The surface we are looking at belongs to a nuclease from the Bacillaceae, possibly just one domain of it. Our binder, an 80-residue miniprotein, lies across the target's N-terminal tail and reaches onto the polar, partly acidic helices nearby.

The target sequence: MSLYKLRTKPLHLATLEILQRRMTLSPKASNDYTRWLKGFEGEQRFDQFIEPIANESYLLHDLLLKKQNTTFQIDSLLITPEKIYLFEIKNYEGDFLYEDEKFYRLPNTEILNPLHQLQRAAALLGQLLKSHGHTIPIEGYVIFIHPHFHLYNAPLTPSIIFPTQIKPFLEQLKTASLLTSYHERLAQDLNDLHLNDSALNEIPSYTFDSLQKGMSCFQCFSFSVRLNGHRCLCENCGAYEAYRDALLRNVDEFKMLFPDEKIRTKLIYEWGGKLGSYKRIRTVLQKHFTKKRNNRWMYFE

The starting binder: MPYPLYQLNERQNRLYQYFARELREYFRRNPRRYRDFFRGRSRSERDREIIYLLMELVRRQGPRLSFSDILRQLRRRFRR

Predicted complex (target, then binder):
Amino acid sequence: MSLYKLRTKPLHLATLEILQRRMTLSPKASNDYTRWLKGFEGEQRFDQFIEPIANESYLLHDLLLKKQNTTFQIDSLLITPEKIYLFEIKNYEGDFLYEDEKFYRLPNTEILNPLHQLQRAAALLGQLLKSHGHTIPIEGYVIFIHPHFHLYNAPLTPSIIFPTQIKPFLEQLKTASLLTSYHERLAQDLNDLHLNDSALNEIPSYTFDSLQKGMSCFQCFSFSVRLNGHRCLCENCGAYEAYRDALLRNVDEFKMLFPDEKIRTKLIYEWGGKLGSYKRIRTVLQKHFTKKRNNRWMYFE
Amino acid sequence: MPYPLYQLNERQNRLYQYFARELREYFRRNPRRYRDFFRGRSRSERDREIIYLLMELVRRQGPRLSFSDILRQLRRRFRR
């Protein structure tokens, strides 16, 4: 297998995504959501470019690693027989300026220099790999993934890949050389060193009572969903979904927003906007969760 | 139409890593089965679908999941 790790939606983004559908976000929280969403979309777009060319390589997406007390993230990593390629993905849109070794969003907003971010990640990865007995060379690239990105006065460096250069650049990374058991061990070591990110930063306050209730459409996320036999019909986009699947997704959203709450039939009924019946909900929950009792109360976990 | 791929919790991730290692070893020893499960797909497409299915199975079945369950679900989903 060449693909070792897929990209997952960050917990922070997933939480804000549910909240923006069930409450009005402040301008600050709405901007935060947009920033996280654009970053994730840019990374997913890069995944689509690199995955087809990685057949003779090992590919890992979305690594969170630690060296001593310093955590660092790698957007994508490609293992070839000769070297590791490290990718820093930037989904900037619009006009930028490079001047005096700094990057500016026009007209005059300085941004963090992505070449410095790349160099820091490459140095930390090199130290981490050396401490685990790996001395394979590392080569880093900043990828500007947005098709409407422009950088005026761009430096002449091979470490920056512009949108129109992505496909031919990735084709050049293909190799005829064979991976060995050493490279498979390297891929597995990196996959084992990956940390789950459980930190949530600056999430808006909410309560069960303050949030919009309902079971959303899997396709368009409208709450205009009605029950038709064993299926949910979205009245906004016309999509059908099995009731069980819609309910389980709705329970996953509940657990994400209220991780300390017990899953109880009455609570899930109210959370889903009273779609379905207590009996139908209980039948699905019994199949997919462990039934428990606390004194006289039944719940699921 | 891709389903959202959510991060596994620490317990789920340990279980995923265990079965992912076992499955990679299985296909290394049985390369014909790897090729046959996904006839007509690129290697990266096969790997993406395998990882996605494994993460979904771990998330929904948890500690009750067995390796034979994983192989059965692979055969069922990608029946020849």
């Amino acid at each position: 297998m060449s693909l070792y790790k897929l990209r997952t939606k960050p917990l922070h983004l997933a939480t804000l995504e549910i909240l923006q559908r069930r409450m009005t976000l402040s301008p600050k929280a709405s901007n935060d959501y947009t920033r996280w969403l654009k970053g994730f979309e840019g990374e997913q777009r890069f995944d689509q470019f690199i995955e087809p060319i990685a057949n003779e390589s090992y590919l890992l997406h979305d690594l969170l690693l630690k060296k001593q007390n310093t955590t660092f993230q790698i957007d994508s990593l490609l293992i070839t027989p000769e070297k590791i390629y490290l990718f820093e993905i930037k989904n900037y849109e619009g006009d930028f300026l490079y001047e005096d070794e700094k990057f500016y969003r026009l007209p005059n907003t300085e941004i963090l220099n992505p070449l410095h971010q790349l160099q820091r990640a490459a140095a930390l990865l090199g130290q981490l790999l050396k401490s685990h007995g790996h001395t394979i060379p590392i080569e880093g690239y900043v990828i500007f993934i947005h098709p409407h990105f422009h950088l005026y006065n761009a430096p002449l460096t091979p470490s920056i890949i512009f949108p129109t250069q992505i496909k031919p650049f990735l084709e050049q990374l293909k190799t005829a050389s064979l991976l060995t058991s050493y490279h498979e061990r390297l891929a597995q070591d990196l996959n084992d060193l990956h940390l789950n990110d459980s930190a949530l930063n600056e999430i808006p306050s909410y309560t069960f009572d303050s949030l919009q209730k309902g079971m959303s459409c899997f396709q368009c996320f409208s709450f205009s969903v009605r029950l038709n036999g064993h299926r949910c019909l979205c009245e906004n986009c016309g999509a059908y979904e099995a009731y069980r699947d819609a309910l389980l997704r709705n329970v996953d959203e509940f657990k994400m927003l209220f991780p300390d709450e017990k899953i109880r039939t009455k609570l899930i009924y109210e959370w889903g906007g009273k779609l379905g019946s207590y009996k139908r909900i209980r039948t699905v929950l019994q199949k997919h969760f462990t039934k428990k009792r606390n004194n006289r109360w039944m719940y699921f976990e | 139409m891709p389903y959202p791929l959510y991060q596994l919790n620490e317990r789920q991730n340990r279980l995923y890593q265990y079965f992912a290692r076992e499955l990679r070893e299985y296909f290394r020893r049985n390369p014909r089965r790897y090729r046959d499960f996904f006839r007509g797909r690129s290697r990266s497409e096969r790997d993406r679908e395998i990882i996605y299915l494994l993460m979904e199975l771990v998330r929904r079945q948890g500690p009750r999941l067995s390796f034979s369950d994983i192989l059965r679900q692979l055969r069922r989903r990608f029946r020849r």

The binder's opening loop runs beside target L6 to K9 and reaches N196 and D197. Its helix 1 meets target Y4, N191 and D192, while helix 3 covers the beginning of the tail along with target E51 and N55.

Every structure and binding effect we discuss is predicted by computation, not measured in a laboratory. Each design puts substitutions into the current lead, initially the starting binder, and is compared with it.

## Design 1: L5F/R21N

With L5F/R21N, the binder is predicted to grip the target far less well. In the lead, binder L5 rests against target L6 and T8, and binder R21 forms a salt bridge with target D192. Phenylalanine is bulkier than leucine, and asparagine is too short and uncharged to replace arginine. Either could matter, but the variant has no reliable placement to inspect.

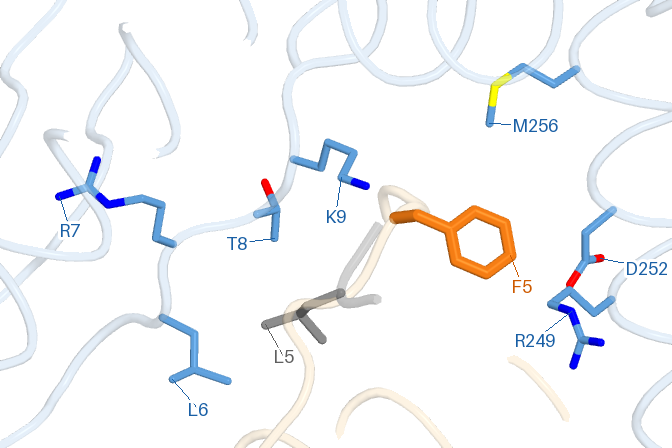
L5F near target L6, T8 and K9, with the old side chain gray, the new one orange and target residues blue. Each close-up shows one of several predicted models, with close polar atoms joined by dashes; the description keeps to bonds found in a majority of the models.

## Design 2: R24M/R48E

For R24M/R48E, the predicted effect is strongly unfavorable, and the binding mode becomes uncertain. Binder R24, in helix 1, lies against target Y4 and hydrogen-bonds to its backbone, a bond methionine's side chain cannot donate. Binder R48, in helix 3, touches target L6 and pairs with E51. Glutamate there would plausibly turn attraction into repulsion.

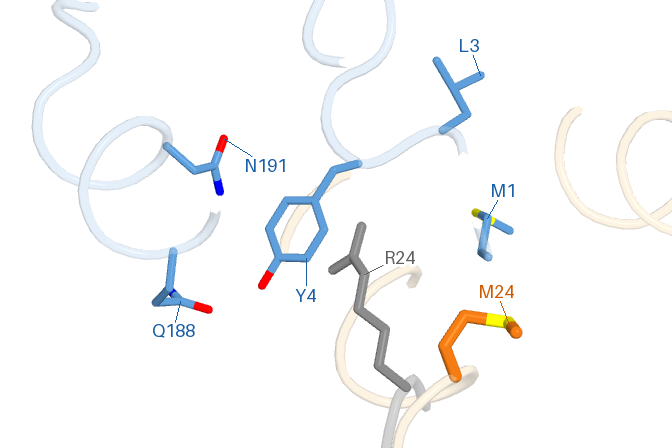
R24M beside target M1, L3 and Y4.

## Design 3: R24I/S44E

The complex with R24I/S44E is likely much looser than the lead's. Isoleucine also lacks binder R24's hydrogen-bond donors. Binder S44, in helix 3, sits against target E51 and bonds to its backbone, so glutamate would bring acid close to acid. With no dependable pose, both explanations remain inferences.

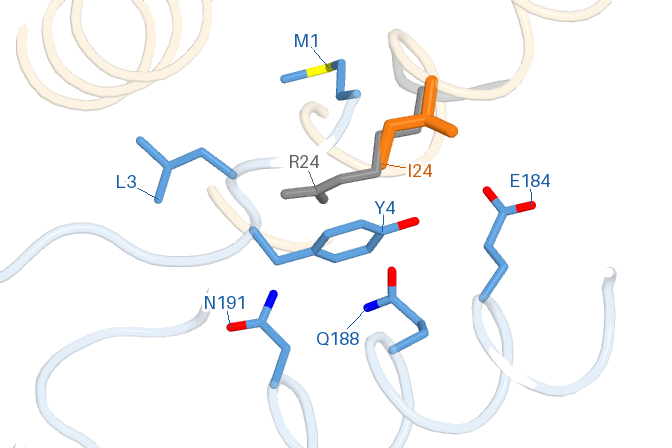
R24I near target L3 and Y4, with the variant overlaid on the earlier pose.

## Design 4: Q7N/D47L

The Q7N/D47L mutant should bind far less avidly, by prediction. Binder Q7 reaches from the opening loop to the backbone of target D197, and asparagine may fall short. Binder D47, in helix 3, hydrogen-bonds to target S2 and the backbone of S2 and L3. Leucine is similar in size but cannot accept those bonds. No clear pose emerges.

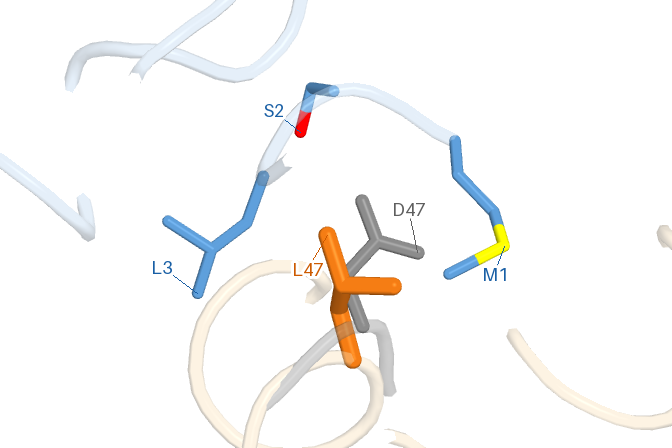
D47L near target M1, S2 and L3, with the variant overlaid on the earlier pose.

## Design 5: S44L/R60W

With S44L/R60W, we expect a weaker grip. Leucine removes binder S44's hydroxyl and needs more room beside target E51. Binder R60, farther along helix 3, only grazes target L248 and H288, and tryptophan trades its charge for a large ring. Crowding is plausible, though the placement is too uncertain to show it.

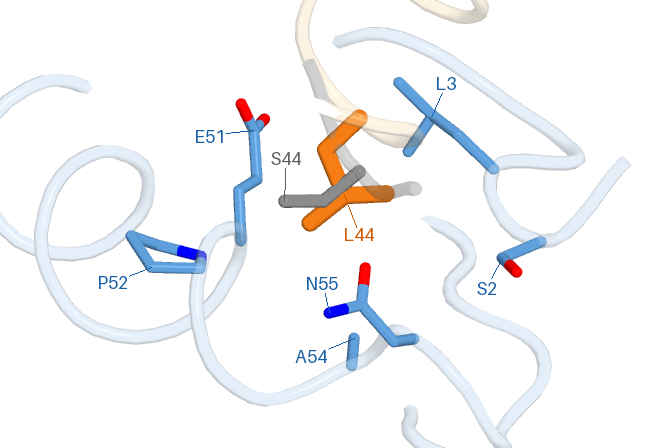
S44L among target L3, E51, A54 and N55.

## Design 6: L5E/Y52W

L5E/Y52W is computed to be very unfavorable for binding. Glutamate puts a charge where binder L5 makes nonpolar contact with target L6 and T8. Tryptophan enlarges binder Y52, a helix 3 residue that just brushes target L6. Both could disturb the same stretch of tail, but the model settles on no arrangement.

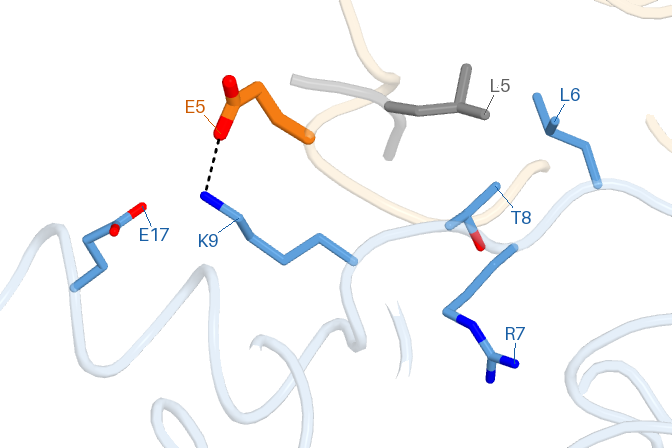
L5E alongside target L6, R7, T8 and K9.

## Design 7: Q7F/Q17Y/F27L/R48Y

Q7F/Q17Y/F27L/R48Y likely gives a much looser complex, with no trustworthy pose. Rings replace three polar binder residues: Q7, bonded to target D197's backbone; Q17, bonded to target N191; and R48, paired with target E51. Binder F27, in helix 1, has no consistent contact to lose. Giving up those polar pairings together may be the cost.

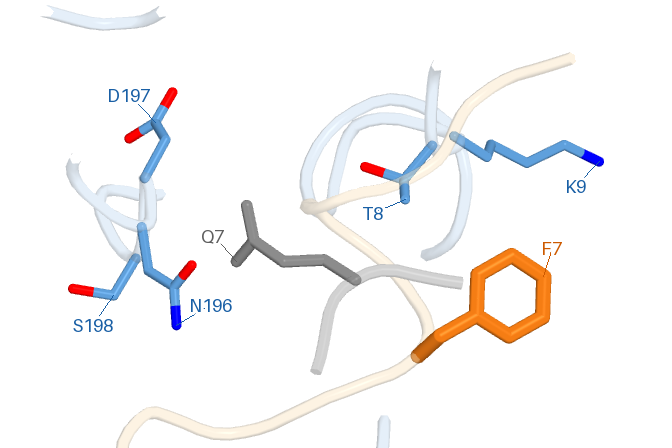
Q7F near target N196 and D197, with the variant overlaid on the earlier pose.

## Design 8: N13K/S44K

We predict that the N13K/S44K mutant binds much less avidly. Binder N13, in helix 1, hardly meets target N196. Lysine at binder position 44 might seem a good partner for target E51, yet the variant cannot be placed reliably. Perhaps length matters more than charge there, although N13K may contribute.

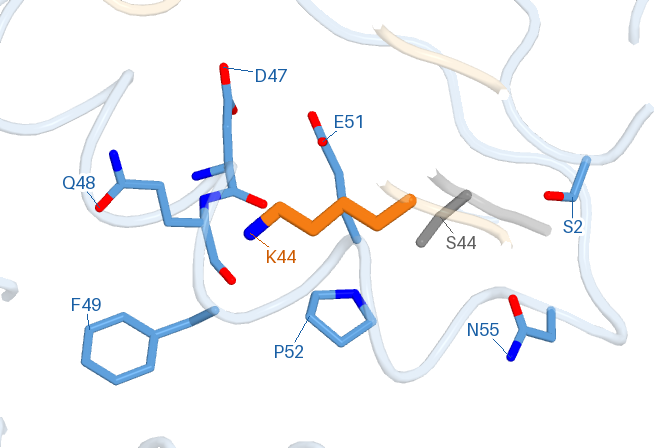
S44K near target D47, E51 and N55, with the variant overlaid on the earlier pose.

## Design 9: L5I/Q7M

With L5I/Q7M, the modelled grip is far weaker and the pose unresolved. Isoleucine branches nearer the backbone than leucine, which could disturb the main-chain hydrogen bond between binder L5 and target K9. Methionine keeps roughly binder Q7's length but lacks its amide for bonding to target D197.

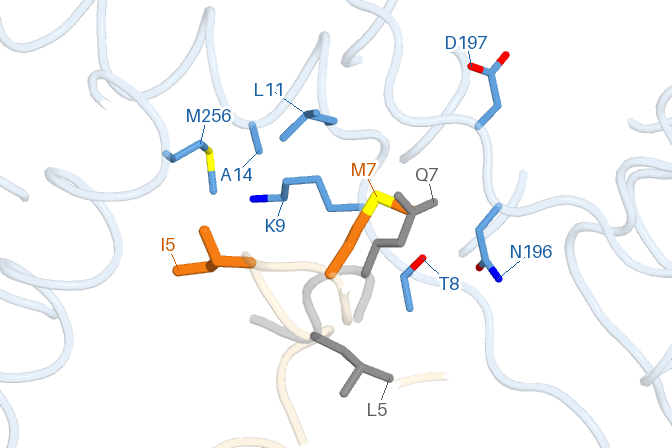
Q7M and L5I near target T8, K9, N196 and D197.

## Design 10: R21Q/R24L/R43N/R59Y

The predicted effect of R21Q/R24L/R43N/R59Y is heavily unfavorable. Four binder arginines go at once. R21 pairs with target D192, R24 and R43 bond to the backbones of target Y4 and N55 respectively, and R59 skims target D252. Much reach and positive charge disappear, but without a credible pose we cannot apportion the loss.

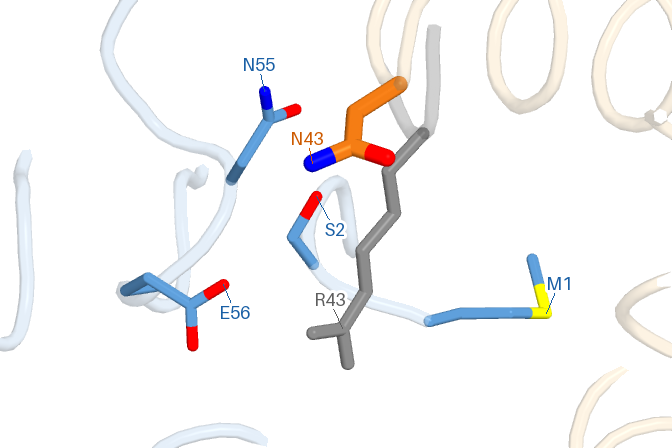
R43N near target S2 and N55, with the variant overlaid on the earlier pose.

## Design 11: L5M/Y16M/Q17L/R48Q

The complex bearing L5M/Y16M/Q17L/R48Q is likely far looser, and its geometry is undetermined. Methionines replace binder L5, against the tail, and Y16, at the fringe of target Y4. Leucine cannot make binder Q17's hydrogen bond to target N191, and glutamine cannot make binder R48's salt bridge to target E51. Those polar losses are reasonable suspects.

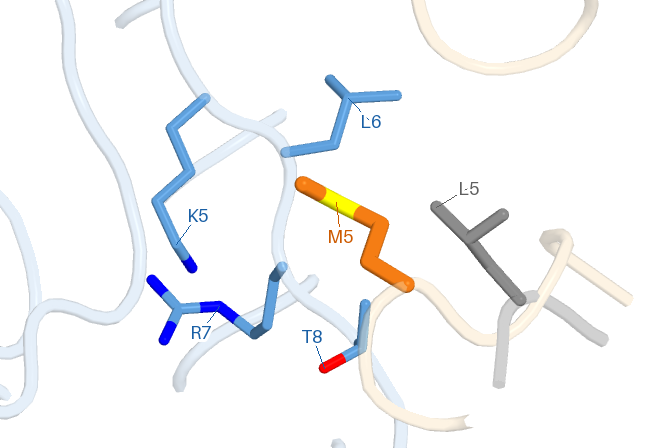
L5M beside target L6, R7 and T8, with the variant overlaid on the earlier pose.

## Design 12: S44V/I51L

The S44V/I51L mutant is predicted to bind more avidly, and it becomes the current lead. Binder V44 gives up serine's bond to target E51's backbone but nestles against target L3, E51 and A54, keeping the main-chain bond to N55. This suggests a small nonpolar niche, where the longer leucine, lysine and glutamate may not fit.

Binder L51 keeps its contact with target L6 and trades L3 and Y4 for M1. Elsewhere, binder R24 gains target M1 and binder M55 gains T8, while binder D47 loses its bond to target S2's side chain. The two substitutions share the credit.

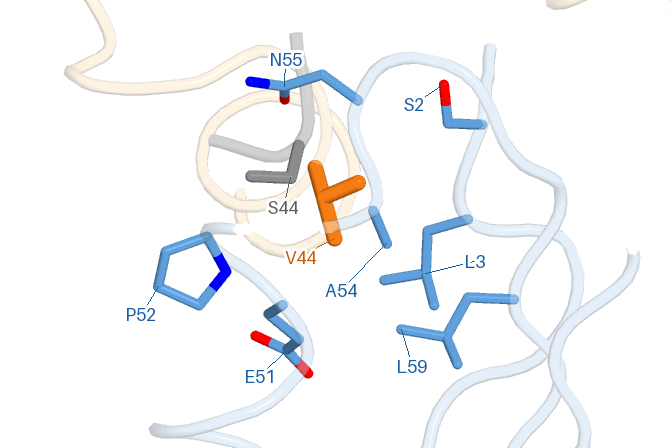
S44V among target L3, E51, A54 and N55.

## Design 13: R28S/V44E

With R28S/V44E, the expected grip is weaker than the current lead's. Binder R28, in helix 1, forms a salt bridge with target E184, whereas serine makes no lasting contact. Binder E44 leaves valine's niche and touches only target P52. This fits a preference for a compact side chain at 44, though the lost salt bridge could matter as much.

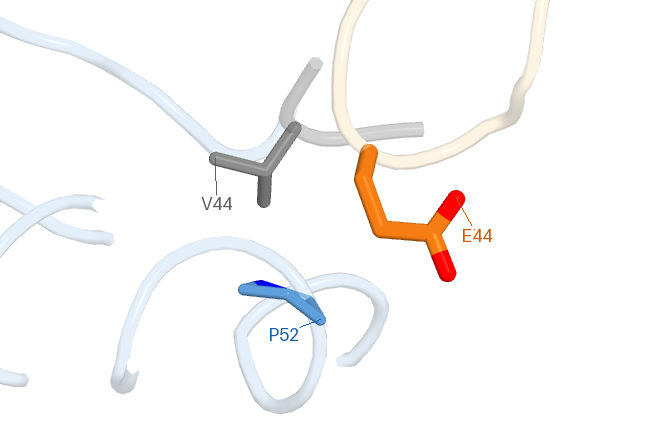
V44E beside target P52, with the old binder overlaid on the new pose.

## Design 14: E45V/D47E

E45V/D47E comes out unfavorable for predicted binding. Binder V45 gains a contact with target N55 that glutamate lacked. Binder E47 keeps aspartate's bonds to the tail backbone and adds target Y4. However, the binder shifts, and despite new contacts elsewhere, its Q17 and R24 lose their hydrogen bonds to target N191 and Y4. The longer acid may be displacing helix 1 from its partners.

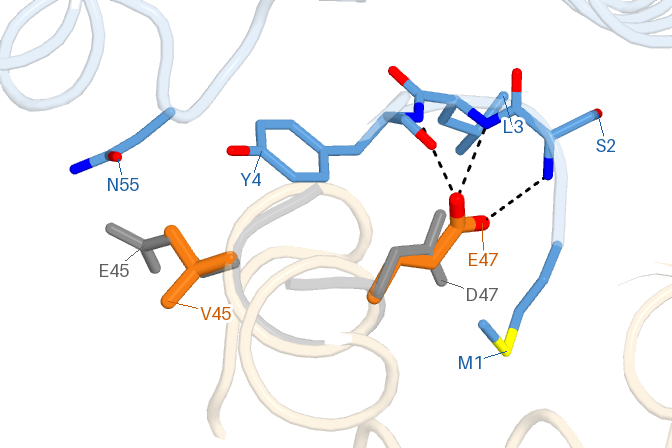
D47E and E45V near target M1 to Y4 and N55, with the old binder overlaid on the new pose.

## Design 15: S42R/R48Y/L51N/R59Y

With S42R/R48Y/L51N/R59Y, the complex is likely looser. Binder position 42, in a loop, stays peripheral. Binder Y48 keeps target L3 and L6 and gains a hydrogen bond to H61, but forfeits the E51 salt bridge. Binder N51 loses target M1 and puts a polar group in a greasy spot. Binder Y59 adds hydrogen bonds to target D252 and K255, while binder R24 loses its bond to target Y4. The losses apparently outweigh the gains.

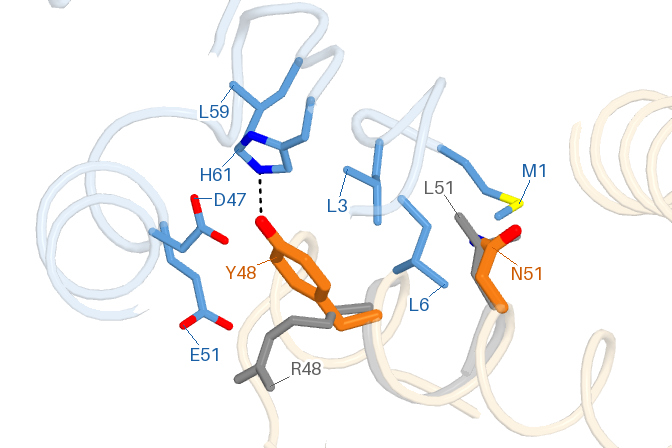
R48Y and L51N near target M1, L6, E51 and H61.

## Design 16: R43E/R59Y

The R43E/R59Y mutant should bind more avidly, according to the prediction, and becomes the current lead. Binder E43 drops arginine's contacts with target N55 and hydrogen-bonds to S2, plausibly helping to pin the tail. Binder R59 merely leaned on target D252, whereas tyrosine, whose hydroxyl can both donate and accept, bonds to D252 and K255. Binder Q7 also picks up target L11 and the backbone of K9.

R59Y also appears in two designs predicted to bind worse, so we should not judge it by its company. Nothing here separates its contribution from that of R43E.

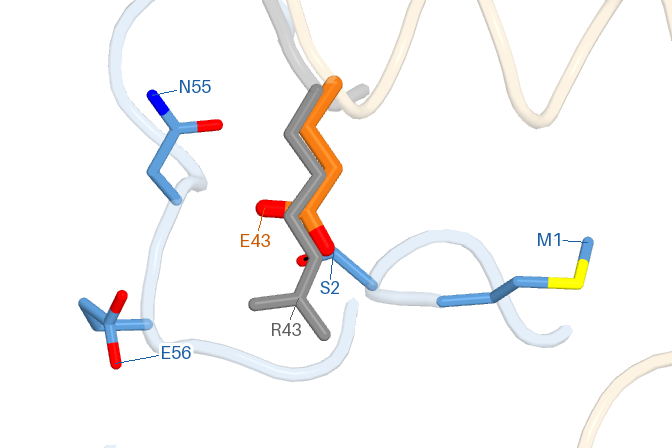
R43E near target M1, S2 and N55.

## Design 17: Y18R/R46G/S68D/L74I

With Y18R/R46G/S68D/L74I, the predicted grip improves, and all four substitutions are kept. They lie in binder helices 1, 3 and 4, and none holds a contact with the target before or after. An effect on the binder's own fold is conceivable, but the contacts do not explain this result.

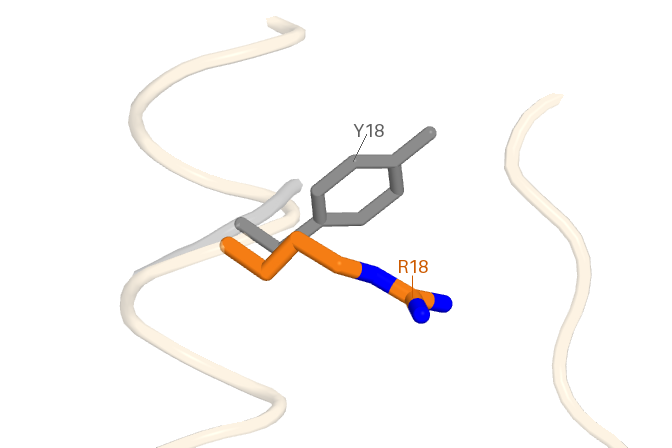
Y18R, with no target residue close enough to be drawn.

## What the predictions favor

Design 17 is the best overall, with a confidently modelled interface and far better predicted binding than the start. It carries Y18R/R43E/S44V/R46G/I51L/R59Y/S68D/L74I.

Its sequence: MPYPLYQLNERQNRLYQRFARELREYFRRNPRRYRDFFRGRSEVEGDREILYLLMELVYRQGPRLSFDDILRQIRRRFRR

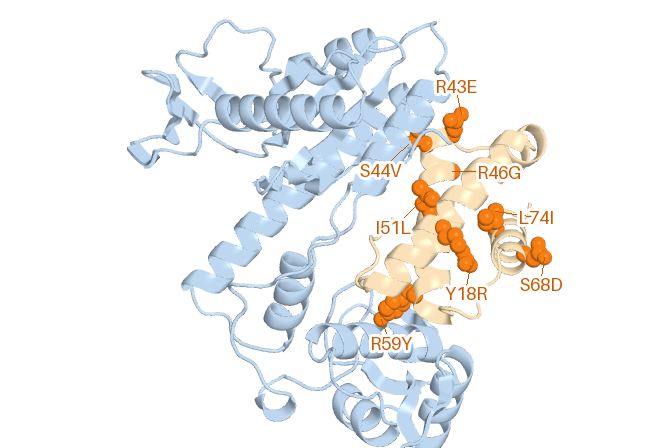
The final complex, with the target pale blue, the binder pale orange and side chains that differ from the start as orange spheres.

The predictions favor a binder that holds the target's tail by both side chains and backbone. Nonpolar contact comes from a compact valine at binder position 44, against target L3 and A54, and a leucine at 51, against target M1, L3 and L6. Binder D47 and E43 accept hydrogen bonds from the start of the tail, while binder R24 donates one to target Y4's backbone.

Around that core, they favor arginines facing acids: binder R21, R28, R48 and R60 with target D192, E184, E51 and D252, respectively. Binder Q7, Q17 and Y59 supply hydrogen bonds to target K9's backbone, N191 and the D252/K255 pair, respectively.

They disfavor long or charged side chains at binder position 44, a polar residue at 51, a longer or nonpolar one at 47, and replacement of binder L5, Q7, Q17, R21, R24 or R48. Because every substitution comes with others, these preferences are inferences, and whether any of these designs really binds remains unknown.